Interviewer: What is the starting design, and how does it sit on its target, a YhcG N-terminal domain-containing protein from Bacteroides?

The target sequence is: METVQYDYKQILQRIVAEIKSSRIQVARKITSATMELYWNIGKELSAQHLSKGYGAQVVEMLASDLQKEFPGTTGFSSRNLWEMKRFYERYCGESQKLQQSVAVLPWGHNLLLMSKCKNPEEIYFYATRSTELGWTRDVLLNYIKADAFSTREEQPKLHNFKETLPECLQEQAEEMLKSRYNLEFLGITKPILELELERRLVDKIKTFLLELLCKPLHNISYANKFIMQSDLN

The starting nanobody, numbered sequentially like the target, is: QVQLVESGGGLVQPGGSLRLSCAASGSLEDMYEVGWYRQAPGEQRESVASMYQNDDTEYADSVKGRFTISRDNAKNTVALQMNSLKPEDTAVYYCHASPLEGPDLYDYWGQGTQVTVSS

The two are predicted to dock like this:
Amino acid sequence: METVQYDYKQILQRIVAEIKSSRIQVARKITSATMELYWNIGKELSAQHLSKGYGAQVVEMLASDLQKEFPGTTGFSSRNLWEMKRFYERYCGESQKLQQSVAVLPWGHNLLLMSKCKNPEEIYFYATRSTELGWTRDVLLNYIKADAFSTREEQPKLHNFKETLPECLQEQAEEMLKSRYNLEFLGITKPILELELERRLVDKIKTFLLELLCKPLHNISYANKFIMQSDLN
Amino acid sequence: QVQLVESGGGLVQPGGSLRLSCAASGSLEDMYEVGWYRQAPGEQRESVASMYQNDDTEYADSVKGRFTISRDNAKNTVALQMNSLKPEDTAVYYCHASPLEGPDLYDYWGQGTQVTVSS
């Protein structure tokens, strides 16, 4: 009879990889939907010919009414509504290629690009590199400050990042899933639910592994204690 | 915390000019947006002019063509040149700076400087 010995680390690593892959796919869909919402809000505000001088009271009233309709949100503040208008107006006349490249970026990335970059080719470079290489907001900022666009032909190609890419994509996915703007799009407000979501994922993994790998329960029990204590803090 | 200090306000006749200046304790070059707001008695504070890091500018329609925002990164100041002033421009003018900390925008305000255009 074949031995039924598991490489527990290998099984754990494969299951973690599946969960991480699922998380980035979901994170990107939520992000794209949030950006589409922000684009459509910005388009509506632009069509009303609102300006910060003339339309300030109207936008303040709108923000107040949206907060009554969607309590506990900060994404529909007067400030953020103005940035949605700027988002639409900045890109509505640009190529579809550029529009698509920014439409899949988190709001924080788009705020950086709208503030620091002007050249459409530069924006496209940073937007596509952010998506393809899994750049968090802080990583994008560092590349903009280093003027990576000016040396873009000297930089490594995508395939040269193969060994670090899974970790970068996971960091980007975590950033997206914890994004206040994405969570508020889903109707989820404040950090307790963010912590609860992470705990539920960890708990489901622990339960699945315990049912699958019952023989080495000692190691699973120890890991559960550490994870449970860390998540509560 | 960013501290902002305005100067250059005062009393001026219609058609005159003033130059407001704002000095910051933090680097204005690193701000997402810097700008000027104003508030007349009994009215809400409104944006007058804004400038982003890429030098894009926005102006209220009522001041476009008359007011010019500029930034001096070496002196860490932002200025508002106000020309062809009208009595309707009478207000307290506030320097504004908005850092981006993580994915969130914050707003810092100066104490304000009075501009009075007498008619």

Designer: All structures and binding effects here are computed, not measured. The binder's CDR2 loop lies along target residues M114 to K118, while its Y32, L100 and L105 gather around target L111. Acidic binder side chains pair with the target's K52, R79 and R86.

Interviewer: The first step changes binder N to E at position 54, D to E at 56 and S to E at 98. What happens?

Designer: Predicted binding is greatly reduced, and no reliable pose emerges. Binder N54 originally hydrogen-bonds to the backbone of target M114 and C117. A longer, charged glutamate may not fit there, though the replacements cannot be judged separately.

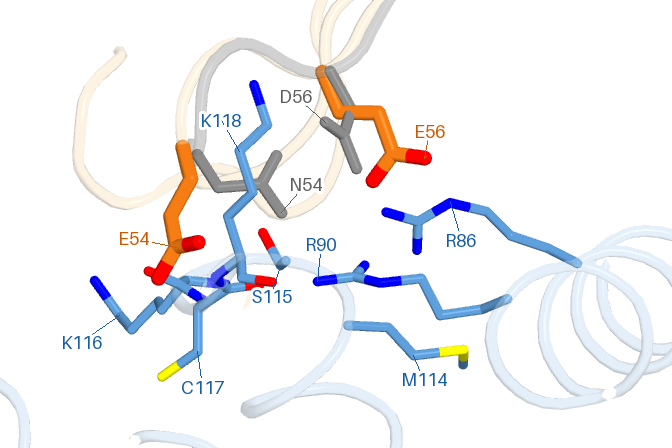
N to E at 54 and D to E at 56, overlaid on the earlier pose near target M114 to K118, with old side chains gray, new ones orange and target residues blue. Dashes in these pictures mark polar contacts in a single prediction; the text counts only contacts that most of the models share.

Interviewer: What about Y to D at position 52, H to P at 96 and G to P at 102?

Designer: That is predicted to be very harmful, leaving the binder's placement uncertain. Aspartate removes the ring resting on target R86, and the prolines may distort CDR3, where binder G102 bonds to target R137.

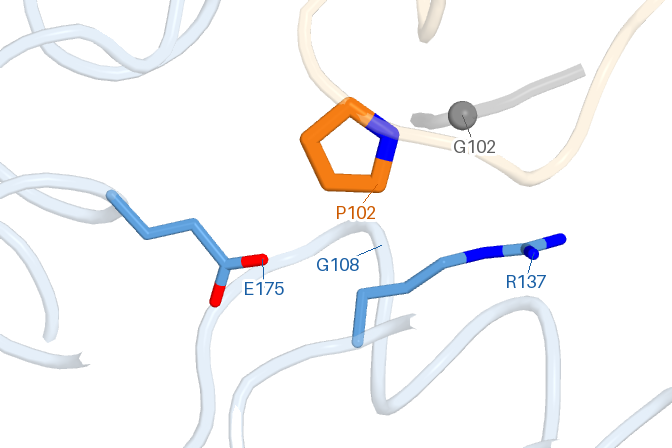
G to P at 102, with target G108, R137 and E175.

Interviewer: And Q to G at position 53 with P to M at 103?

Designer: Predicted binding is improved, so this becomes the reference, the design that further replacements build on. Binder G53 gives up the side-chain contact with target K116 but bonds to S115 through its backbone. Binder M103 adds packing against target G108, R137 and E175. Either could explain the gain.

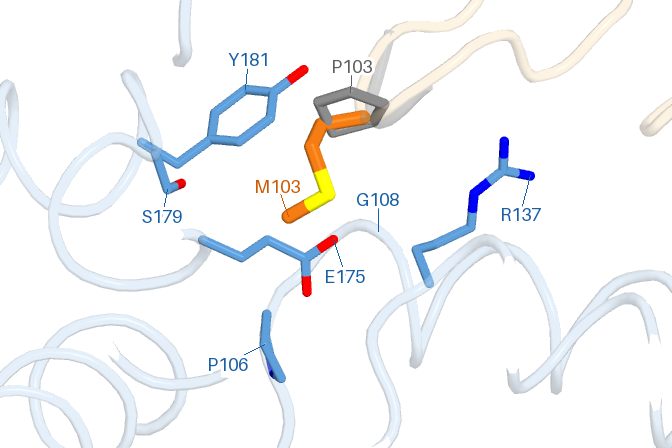
P to M at 103, with target G108, R137, E175 and Y181.

Interviewer: Next is M to L at position 31, N to F at 54 and L to K at 100.

Designer: Predicted binding is sharply reduced, with no dependable pose. Phenylalanine cannot make the side-chain hydrogen bonds of binder N54, and lysine brings a charge to the target's nonpolar L111 and L112. Both are plausible costs.

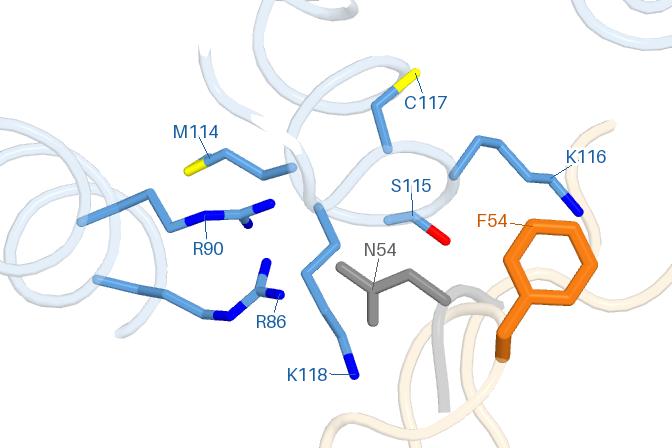
N to F at 54, overlaid on the earlier pose near target M114 to K118.

Interviewer: How about L to I at position 28 and N to T at 54?

Designer: This too is predicted to be very harmful. Binder position 28 has no lasting target contact either way. Binder T54 keeps the backbone bond to target S115 but loses the bonds to M114 and C117, suggesting that asparagine's amide matters.

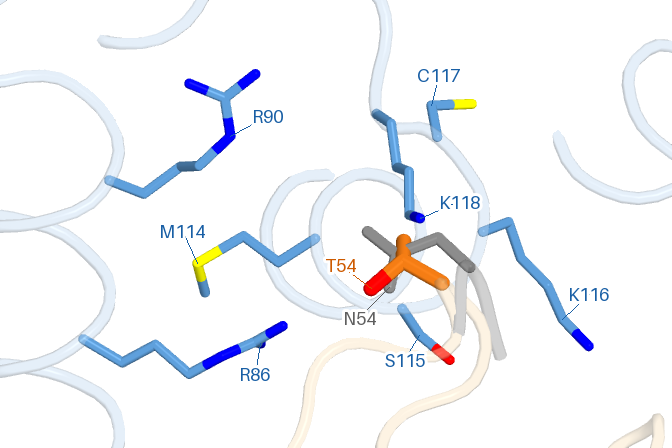
N to T at 54, with target M114, S115 and C117.

Interviewer: What follows from Y to L at position 32, P to T at 99 and L to I at 100?

Designer: The step is predicted to be helpful, and all three carry forward. Binder L32 gives up tyrosine's hydrogen bonds to target E83 and R86 but reaches L112. Binder I100 adds target G108, while binder T99 makes no steady contact. Better coverage of this nonpolar patch may be the reason.

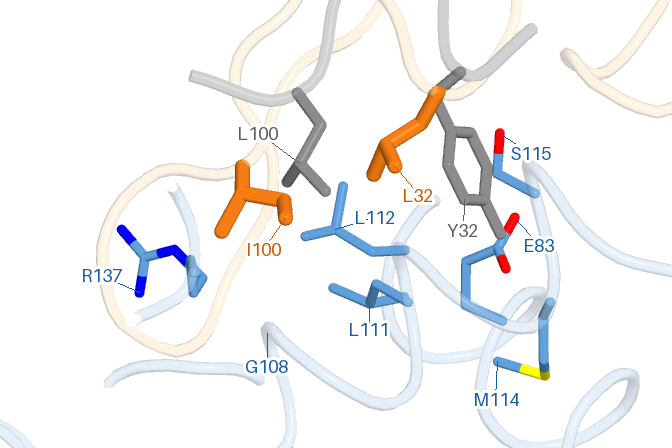
Y to L at 32 and L to I at 100, with target G108, L111 and L112.

Interviewer: Then E to S at position 29 and D to N at 107?

Designer: Predicted binding is essentially unchanged, and the reference stays. Binder position 29 meets target K116 through its backbone, which serine preserves. Binder N107 loses the salt bridge to target R79, perhaps offset by a regained hydrogen bond from binder S98.

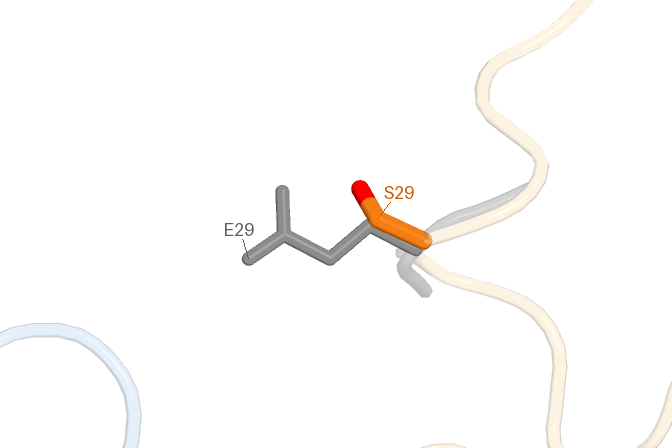
E to S at binder position 29.

Interviewer: What about L to Y at position 32, Y to R at 52 and M to P at 103?

Designer: Predicted binding is greatly reduced. Binder Y32 recovers its hydrogen bonds but leaves target L112. Binder M103, which in this reference lies against target Y38 and W107, gives way to a proline with only glancing contacts. Binder R52 sits near the target's similarly charged R86. Any of these could contribute.

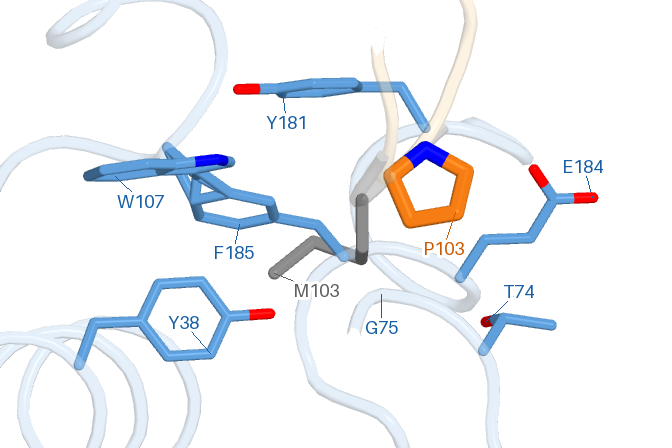
M to P at 103, with target Y38, W107 and Y181.

Interviewer: Suppose Y to R at position 52 comes with D to G at 55 and S to E at 98.

Designer: That is predicted to be harmless, but it is not kept. Binder R52 forms a salt bridge with target E83, and binder E98 with target R79. Each also approaches a like charge, and binder D56 loses its bridge to target R86, so the effects may cancel. Binder position 55 has no steady contact.

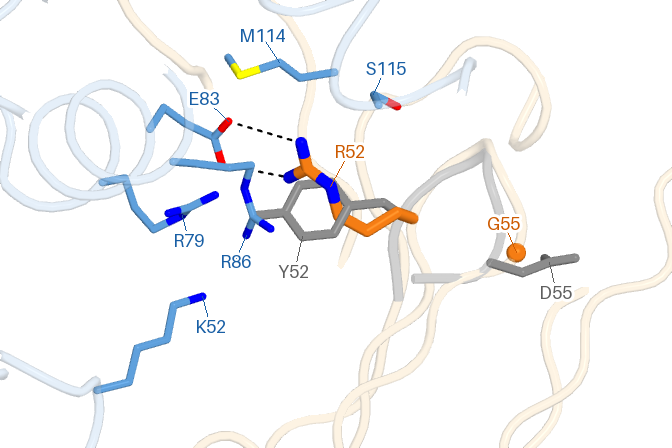
Y to R at 52 and D to G at 55, with target R79, E83 and R86.

Interviewer: And D to A at position 30, E to Y at 33 and H to Y at 96?

Designer: Together they are predicted to be harmful. Salt bridges vanish from binder D30 to target K145 and from binder E33 to target K52 and R79, as does binder H96's hydrogen bond to R79. This basic surface probably favors the acids.

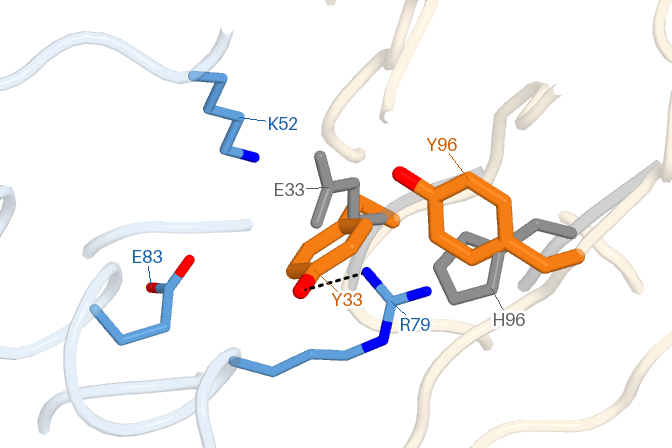
E to Y at 33 and H to Y at 96, with target K52, R79 and E83.

Interviewer: What of Y to R at position 52, S to E at 98 and D to Q at 107?

Designer: Predicted binding is improved, making this the reference. Binder R52 and E98 again pair with target E83 and R79, while binder Q107 only grazes R79. E98 may work better without binder D107 competing for that arginine. However, this version also retains binder D55, so the glutamine's effect is not isolated.

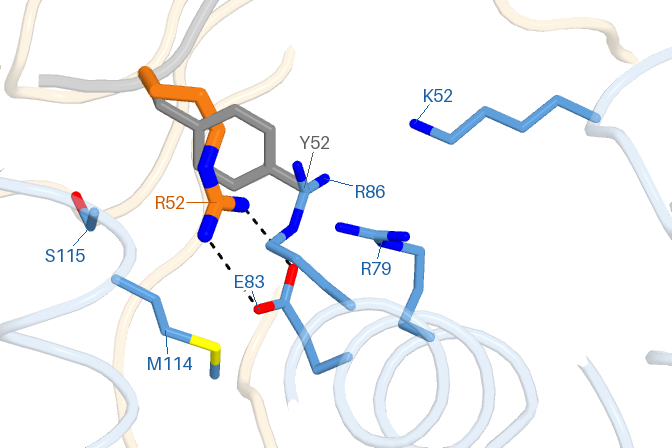
Y to R at 52, with target R79, E83, R86 and S115.

Interviewer: How do M to P at position 103 and Q to H at 107 fare?

Designer: Predicted binding is about unchanged, so the reference holds. Binder P103 trades target Y38 and W107 for T74 and G75, keeping the backbone bond to N80. Binder H107 leans on target R79. Methionine seems dispensable in this setting.

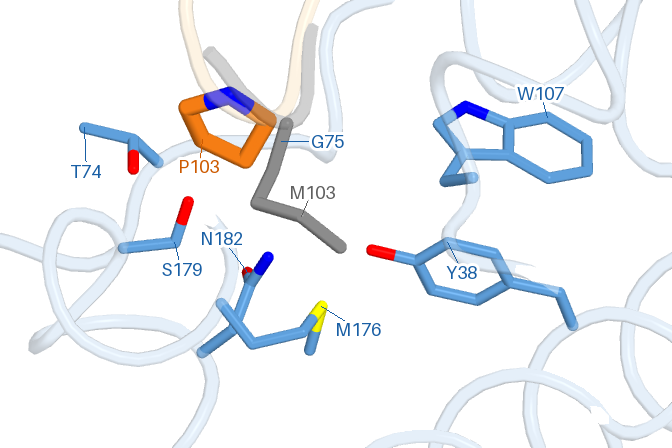
M to P at 103, with target Y38, T74, G75 and W107.

Interviewer: And L to F at position 32 with Q to H at 107?

Designer: This pair is predicted to be harmful. Binder F32, like tyrosine, touches target E83 instead of L112, and binder I100 loses target G108. The histidine is tolerated in the previous step, so the bulky ring at 32 is the likelier cause.

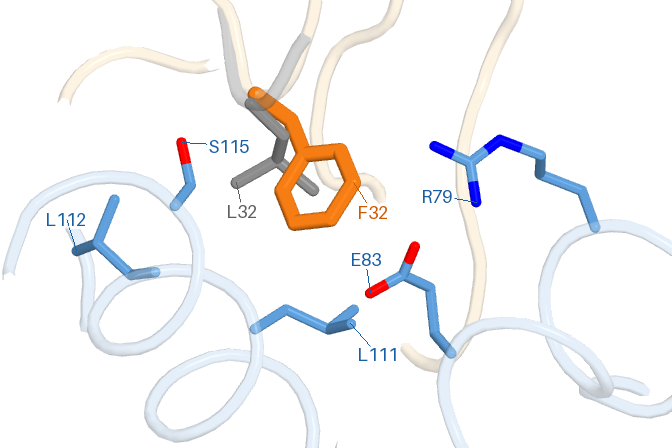
L to F at 32, with target E83, L111, L112 and S115.

Interviewer: Now take D to Q at position 30, E to Q at 98 and M to Q at 103.

Designer: Predicted binding is reduced. The binder loses its salt bridges from 30 to target K145 and from 98 to target R79, although Q98 still offers a hydrogen bond. Binder Q103 also leaves target Y38 and W107. Lost charge and lost packing may both matter.

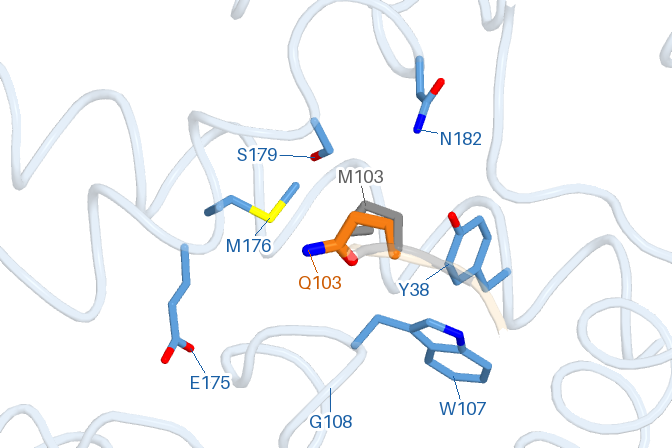
M to Q at 103, with target Y38, W107 and M176.

Interviewer: What about G to S at position 53, G to P at 102 and D to G at 104?

Designer: The combination is predicted to be harmful. In the reference, binder D104 hydrogen-bonds to the backbone of target G75, F76 and S77. Glycine loses that hold, a plausible cost. Binder S53 gains contact with target K116, and binder position 102 still only brushes target R137.

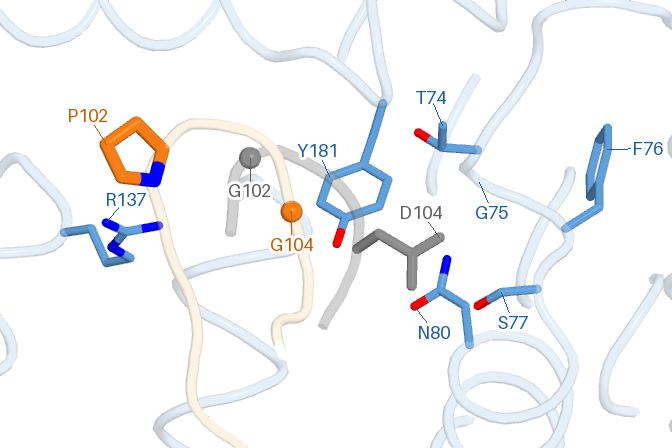
D to G at 104 and G to P at 102, with target G75, F76, S77 and R137.

Interviewer: Then S to T at position 50, N to H at 54 and L to F at 105?

Designer: Predicted binding is greatly reduced. Binder T50 and F105 keep their predecessors' contacts, but H54 comes away from target S115 to K118, and binder G53 loses a bond to S115. That again points toward position 54.

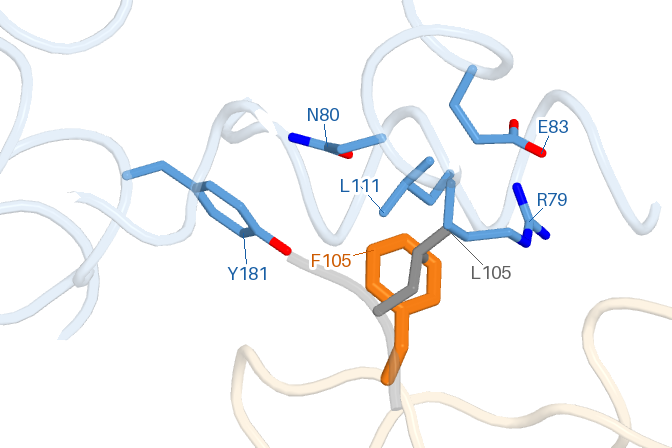
L to F at 105, with target R79, N80 and L111.

Interviewer: And R to K at position 52 with I to L at 100?

Designer: These are predicted to be harmful together. Binder K52 keeps arginine's contacts, including the bridge to target E83. Binder L100 loses target L111 and L112, so isoleucine's branching may fit better here, although leucine reaches both in earlier designs.

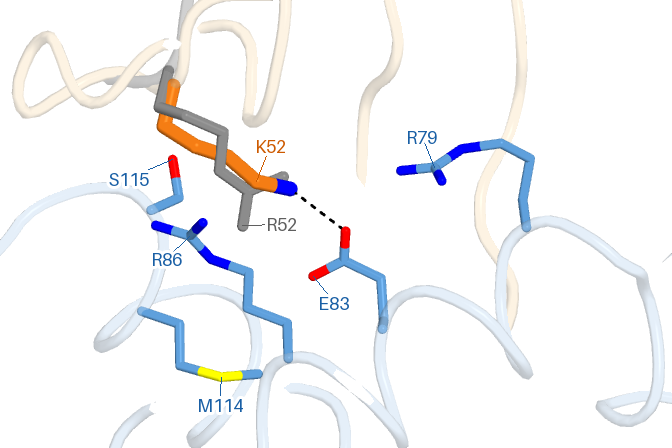
R to K at 52, with target E83, R86 and S115.

Interviewer: Which design comes out best overall?

Designer: The one carrying L32, R52, G53, E98, T99, I100, M103 and Q107. Its predicted binding is greatly improved over the start, and its interface is modelled with confidence.

Its sequence is: QVQLVESGGGLVQPGGSLRLSCAASGSLEDMLEVGWYRQAPGEQRESVASMRGNDDTEYADSVKGRFTISRDNAKNTVALQMNSLKPEDTAVYYCHAETIEGMDLYQYWGQGTQVTVSS

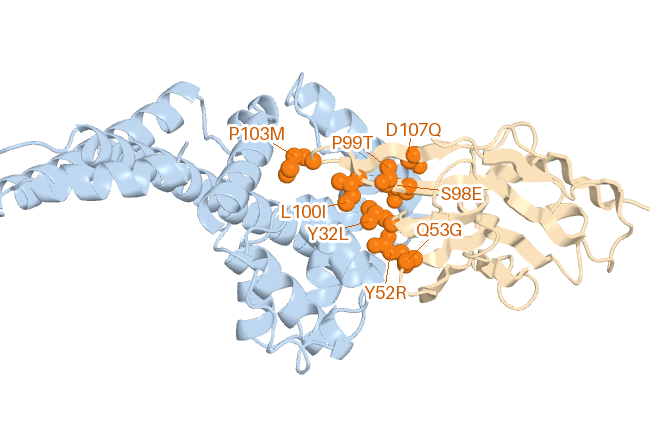
The whole final complex, with the target pale blue, the binder pale orange and side chains that differ from the start as orange spheres.

Interviewer: So what does this target want from a binder?

Designer: Because the replacements come in groups, each preference is an inference. The predictions favor binder N54, beside a small G53, for bonding to the target backbone around S115 to C117. They favor aliphatic side chains, binder L32, I100 and L105, on the patch around target L111 and L112, and binder D104 against the target's G75 to S77 loop.

They also favor matched charges: binder E33 and E98 at target R79, binder D30 at target K145, and binder R52, in the company of E98 and Q107, at target E83. Binder positions 29, 103 and 107 tolerate some variation, depending on context. The predictions argue against an aromatic ring at 32, against stripping the acids from 30, 33, 98 and 104, and above all against replacing N54, since every step that does so greatly reduces predicted binding.